# Editing a nanobody against a predicted transcriptional regulator

The target was a predicted transcriptional regulator from Pseudomonadota.

Target sequence: MLDNEFDPEGFEKALSLIKSMDNRNRLFILCLLCDGERTVTEMAEAAELSLSAMSQHLSVLRQADLVETEKYQQSVTYRLKGNEVKQMIALLKKLYCDSAAK

Starting nanobody, numbered sequentially along the chain: QVQLVETGGGLVQPGGSLRLSCTASGYDPFLVADNWVRQAPGKGLEWLSGINQFRERIYYVDSVKGRFTISRDNAKNTLYLQMNSLQPDDTAVYFCARSLAVRSLDASTYWGQGTQVTVSS

Modelled complex:
Amino acid sequence: MLDNEFDPEGFEKALSLIKSMDNRNRLFILCLLCDGERTVTEMAEAAELSLSAMSQHLSVLRQADLVETEKYQQSVTYRLKGNEVKQMIALLKKLYCDSAAK
Amino acid sequence: QVQLVETGGGLVQPGGSLRLSCTASGYDPFLVADNWVRQAPGKGLEWLSGINQFRERIYYVDSVKGRFTISRDNAKNTLYLQMNSLQPDDTAVYFCARSLAVRSLDASTYWGQGTQVTVSS
């Protein structure tokens, strides 16, 4: 096989993911979504942000192709798209967030 | 497996103090808000106090402000409620609860078994 390195498309996808995670609010939002689907209201309440501020962060995540929406009647929920974010968050938790401390 | 265990309840005279503890295991406290909730005999649940997990802002219902103090020790994964100036109206089962947001108590909320507090002469 000729490709055992980063290819240009893979590099850009990796960079996009990293750029999306470089904000306190967006990293927290992605962590919440690892545990399940959430509405904008639920995420805004958990983060203690206005609906407007939360929507702006979610727009950044949508543009980076990291989240997707589903309409259920009059409600819109967000969920992670693909498994890349889940794997990255799991790695970060393993490296920095040891919940076994007592 | 998420587990919450309350301790520190008991019988106390009016004007007395108690400190409740809630020890949690099985999840990262960063993702959930901490709450204290009580249920007096024959009544519904009453939310008392909470701490937001992300901003760490603290909230109280008006009836307990100045008398109750919520705190937590993340290293011990333990939530506390210091209760001073207790009155007979404070008699209830006290629960710790972990939810997505402060005071947002729903089917996804994790609950402890509760600890009885009785304020009586």

The structures and binding effects described here, however plausible, were computed and not measured.

## F30I and S104D

With F30I in CDR1 and S104D in CDR3, the variant was predicted to bind far worse than its parent, the starting nanobody. Binder F30 had rested against target F28, and S104 had hydrogen-bonded to target E45. No reliable pose emerged, but isoleucine may have lost the aromatic fit, and aspartate may have repelled the glutamate.

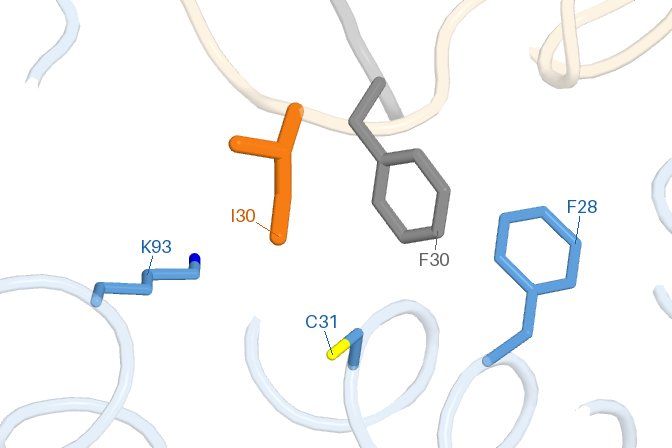
F30I is overlaid on the parent's pose, with the old side chain gray, the new one orange, and target F28, C31 and K93 blue. Throughout, dashed lines are the polar contacts of just the one model drawn; the discussion ignores those that don't recur across predictions.

## N52W and F54I

Computed binding went down with the CDR2 edits N52W and F54I. Binder N52 had hydrogen-bonded to target E48 and the A46 backbone, while F54 lay against target R24, F28 and A47. The variant could not be placed with confidence, so crowding by tryptophan and loss of the phenyl ring were only possible causes.

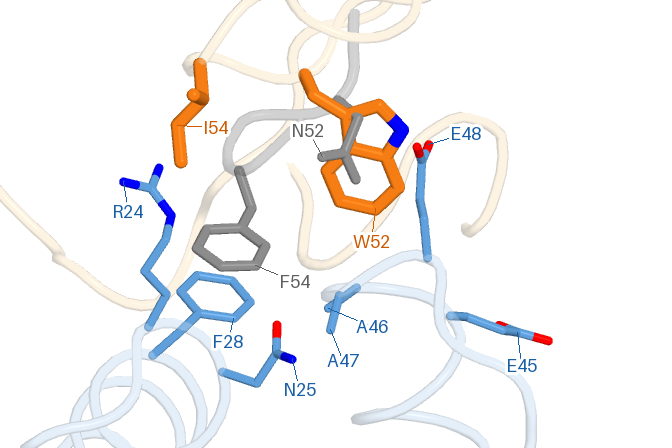
N52W and F54I are overlaid on the parent's pose near target R24, F28, A46 and E48.

## R57H and Y59W

Together, R57H and Y59W in CDR2 were expected to reduce affinity sharply. Both original residues had held target E48, R57 through a salt bridge and Y59 through a hydrogen bond and packing. The new pose was uncertain, but mostly neutral histidine and hydroxyl-free tryptophan plausibly suited that carboxylate less well.

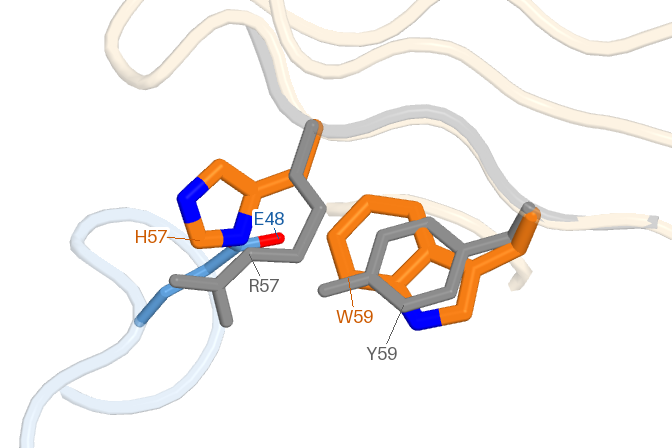
R57H and Y59W are overlaid on the parent's pose beside target E48.

## Y59R

Y59R alone was predicted to bind more weakly. Arginine might seem a natural partner for target E48, yet no dependable pose was found. Positive charge apparently could not replace the tyrosine's combination of packing and hydrogen bonding.

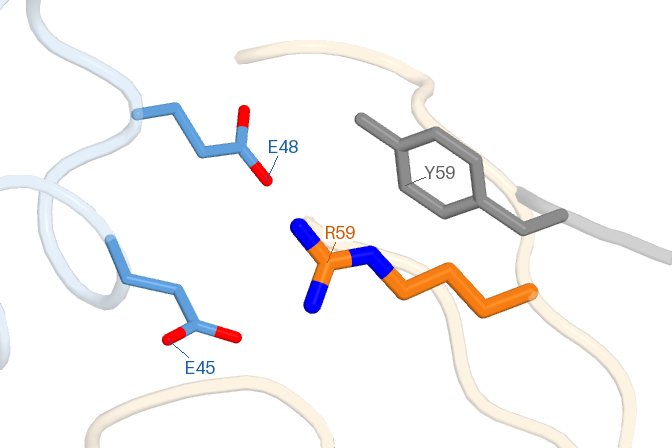
Y59R is shown with target E45 and E48.

## L31P and S104G

The variant carrying L31P and S104G was expected to be a weaker binder. In CDR1, binder L31 had leaned on target C31, while S104 had bonded to target E45. Proline restricts the backbone and glycine lacks serine's hydroxyl, so either could have contributed, though the pose was too uncertain to tell.

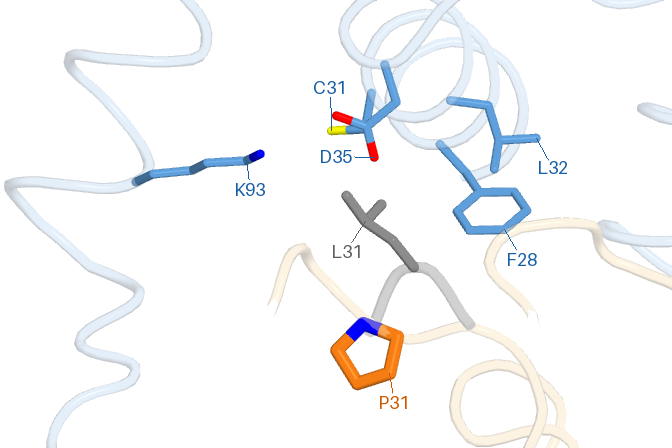
L31P is overlaid on the parent's pose near target F28, C31 and D35.

## P29G and S108R

Computed binding went up greatly with P29G in CDR1 and S108R in CDR3, and this variant became the parent. Neither original residue had touched the target consistently. Now G29 only grazed target D35, and R108 sat near the like charge of target R38, so these contacts did not explain the gain.

However, the pose shifted: binder Y27 gained a hydrogen bond to target K93, and V32 settled against target F28. Glycine's flexibility may have let CDR1 rearrange, but neither edit was tested alone.

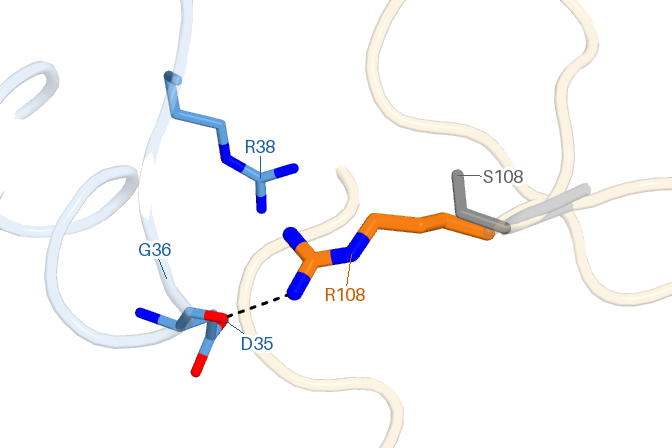
S108R is shown with target D35, G36 and R38.

## V32L and R55Y

V32L in CDR1 and R55Y in CDR2 were expected to reduce affinity. L32 still met target F28. Y55 kept the arginine's hydrogen bonds to target N25 and the A47 backbone, while removing a positive charge near target R24.

The cost may have arisen elsewhere. Binder F30 moved from target F28 to C34 and I89, F54 lost target A47, and the bond to target K93 passed from Y27 to the D28 backbone.

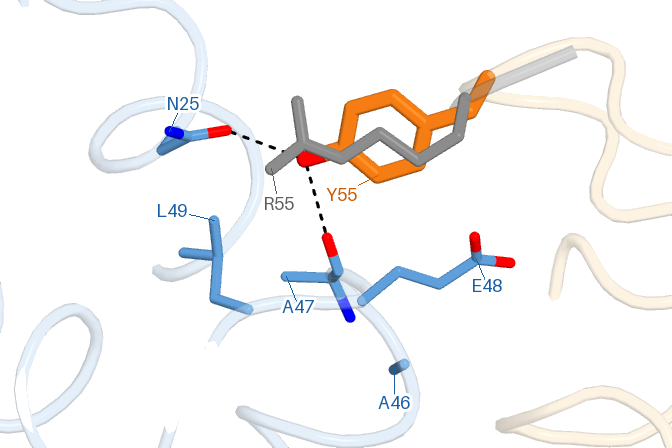
R55Y is shown with target N25, A47 and E48.

## N52L

The single edit N52L was predicted to bind worse. Leucine still touched target E48 but lost the hydrogen bonds to it and to the A46 backbone. Binder Y27 and F30 also let go of target K93 and F28, respectively. Because leucine is close to asparagine in size, the result suggested that the polar amide mattered.

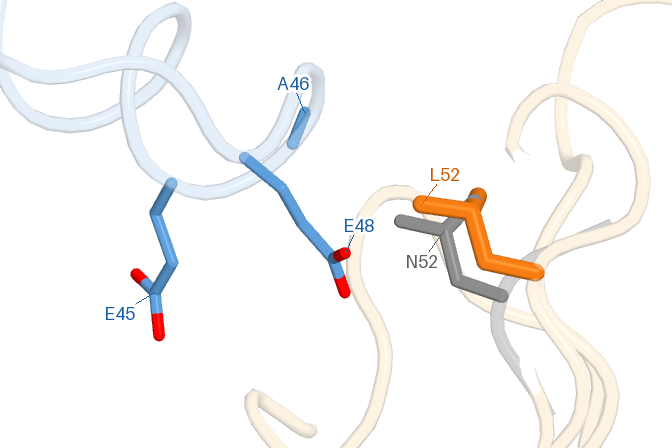
N52L is shown with target E45, A46 and E48.

## S104R and R108N

With S104R and R108N in CDR3, the variant was predicted to bind more tightly and became the parent. Where serine had hydrogen-bonded to target E45, the longer, positive R104 formed salt bridges with both E42 and E45. N108 made no steady contact, ending the like-charge pairing with target R38. Either change could have helped.

In CDR1, the D28 backbone replaced Y27 as the partner of target K93, and F30 left target F28 for C34 and D35.

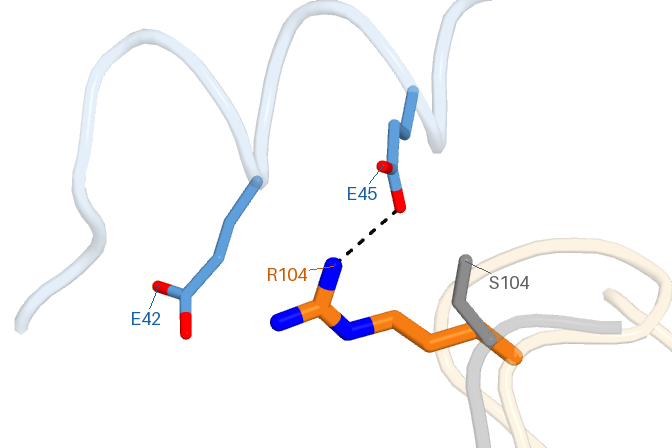
S104R is shown with target E42 and E45.

## F54W

Computed binding went down with F54W. Tryptophan kept the packing against target R24, F28 and A47 and also reached N25, but the hydrogen bond from the binder's backbone to R24 disappeared. The larger ring may have nudged that backbone out of position.

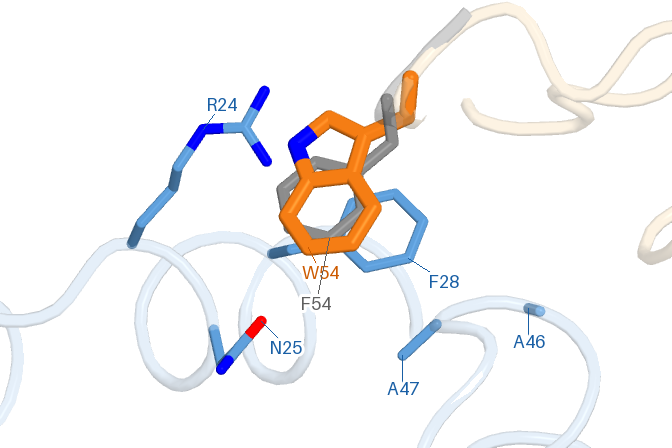
F54W is shown with target R24, N25, F28 and A47.

## D28K and N52Y

A much weaker binder was expected from D28K and N52Y. K28 lost the backbone bond to target K93, possibly through repulsion between the lysines. Y52 gave up the hydrogen bonds to target A46 and E48, bonding instead to E45 and lying against E45 and A46. The pose shifted, perhaps to accommodate the ring, and binder F30 lost target C34, D35 and I89.

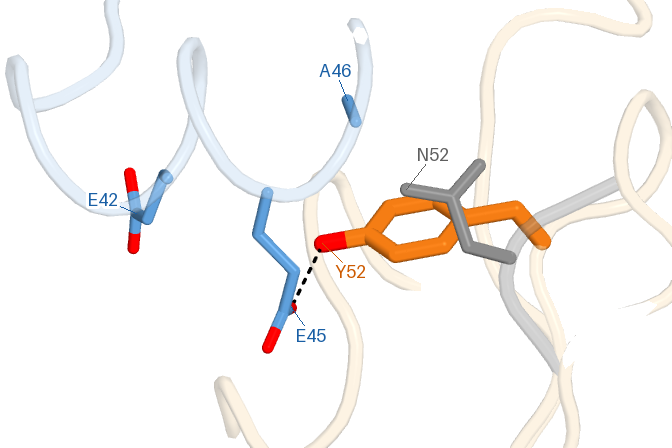
N52Y is shown near target E42, E45 and A46, with the parent overlaid on the new pose.

## N52S and R104Q

The pair N52S and R104Q was predicted to bind far worse. No trustworthy pose was obtained. Serine may have been too short to reproduce asparagine's bonds to target A46 and E48, and neutral glutamine could not form arginine's salt bridges with target E42 and E45.

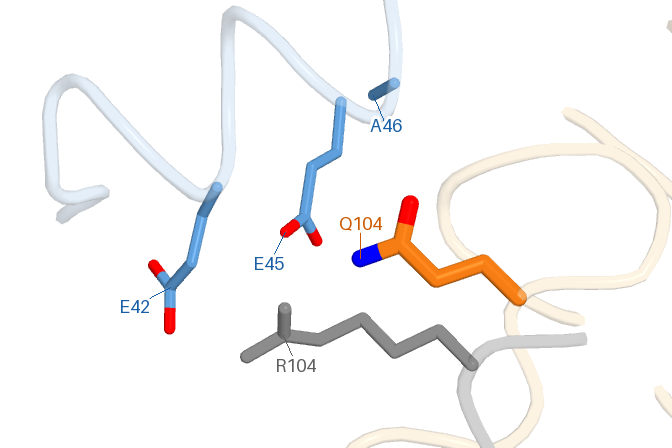
R104Q is shown with target E42, E45 and A46.

## F30Q and L31H

F30Q with L31H was expected to reduce affinity greatly. Binder F30 had nestled among target C31, C34, D35, I89 and K93, whereas L31 only brushed target D35 and R38. Trading a well-packed ring for a polar amide seemed costly, but the paired edits and unresolved pose left the cause open.

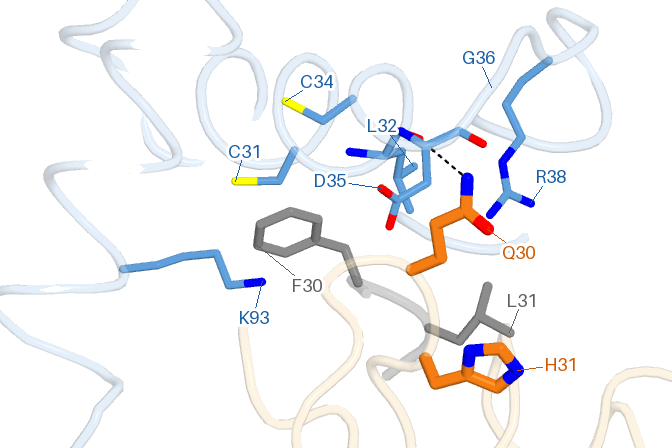
F30Q and L31H are shown with target C31, C34, D35, R38 and K93.

## Y27K and R104I

The variant with Y27K and R104I was predicted to bind more weakly. In CDR1, Y27 had only skimmed target D35, and K27 found no steady partner. I104 hardly reached target E45, and the loss of the salt bridges plausibly contributed. Binder D28 also lost its bond to target K93, while F30 exchanged target C34 and D35 for L32.

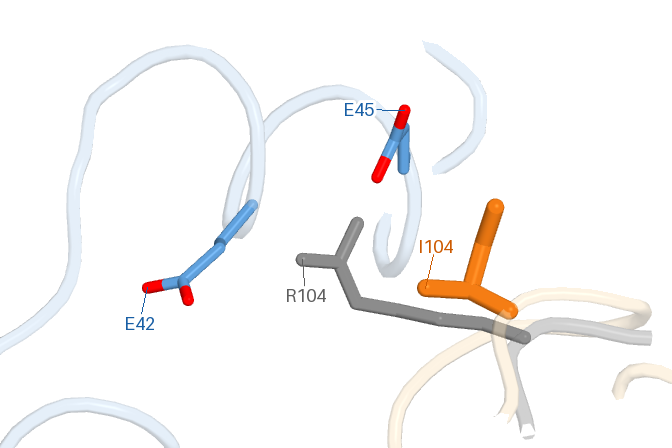
R104I is shown with target E42 and E45.

## D28F and F54L

Computed binding went down steeply with D28F and F54L. Binder D28 and F54 had made backbone hydrogen bonds to target K93 and R24, respectively. Such bonds can survive a side-chain swap, but no reliable pose showed whether they did. Leucine may have fitted target F28 less well than a flat ring, or the new phenylalanine may have disturbed CDR1.

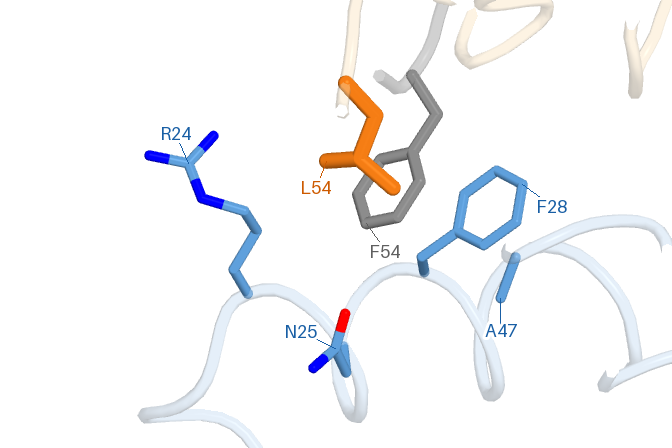
F54L is shown with target R24, N25, F28 and A47.

## G29N and L100E

G29N and L100E gave a variant expected to be a far weaker binder. G29 had lightly touched target D35 and K93, and L100 in CDR3 had rested on target E42 and A46. The pose was uncertain, but glutamate could have been repelled by E42, and asparagine could have restricted CDR1.

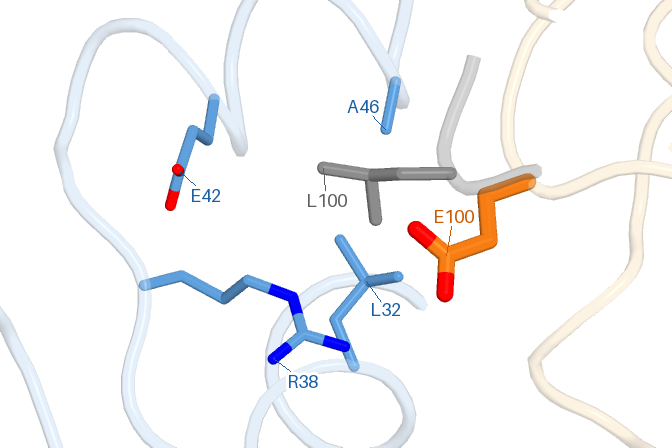
L100E is shown with target L32, R38, E42 and A46.

## R55T

R55T was expected to enhance affinity and was carried forward. Arginine had hydrogen-bonded to target N25 and the A47 backbone, but sat near positively charged target R24. Threonine exchanged those bonds for one to target E48, and binder R57 gained packing against that glutamate.

Tyrosine had also removed the charge, alongside V32L, without a predicted gain. Threonine's small size and bond to E48 may therefore have mattered beyond any relief of repulsion.

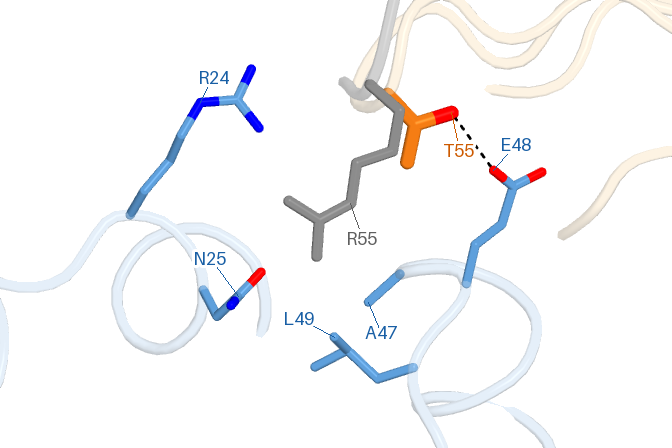
R55T is shown with target R24, N25, A47 and E48.

## The final design

The R55T variant was the best overall. Relative to the starting nanobody, it carried P29G, R55T, S104R and S108N and was predicted to bind far better.

Final sequence: QVQLVETGGGLVQPGGSLRLSCTASGYDGFLVADNWVRQAPGKGLEWLSGINQFTERIYYVDSVKGRFTISRDNAKNTLYLQMNSLQPDDTAVYFCARSLAVRRLDANTYWGQGTQVTVSS

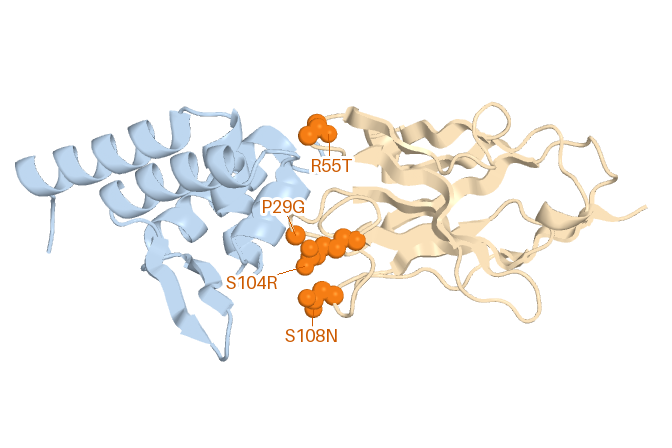
The final complex shows the target in pale blue and the binder in pale orange, with side chains that differ from the start as orange spheres.

## What this target wants from a binder

The predictions favored polar and positive partners for the target's glutamates. Binder R104 bridged target E42 and E45, with nonpolar L100 and A101 packed alongside. Binder T55, R57 and Y59 bonded to target E48, while N52 lay against it and bonded to the target's A46 backbone.

They also favored phenylalanine at binder position 30, against target C31, L32 and I89, and at position 54, against target R24, F28 and A47. Binder V32 covered target F28 too, and the D28 backbone held target K93. Glycine at binder position 29 and a neutral residue at 108 accompanied predicted gains, though neither was isolated.

Single edits argued against leucine at binder position 52, tryptophan at 54 and arginine at 59. Less directly, paired edits argued against acidic residues at 100 or 104, and against giving up F30, R57 or R104.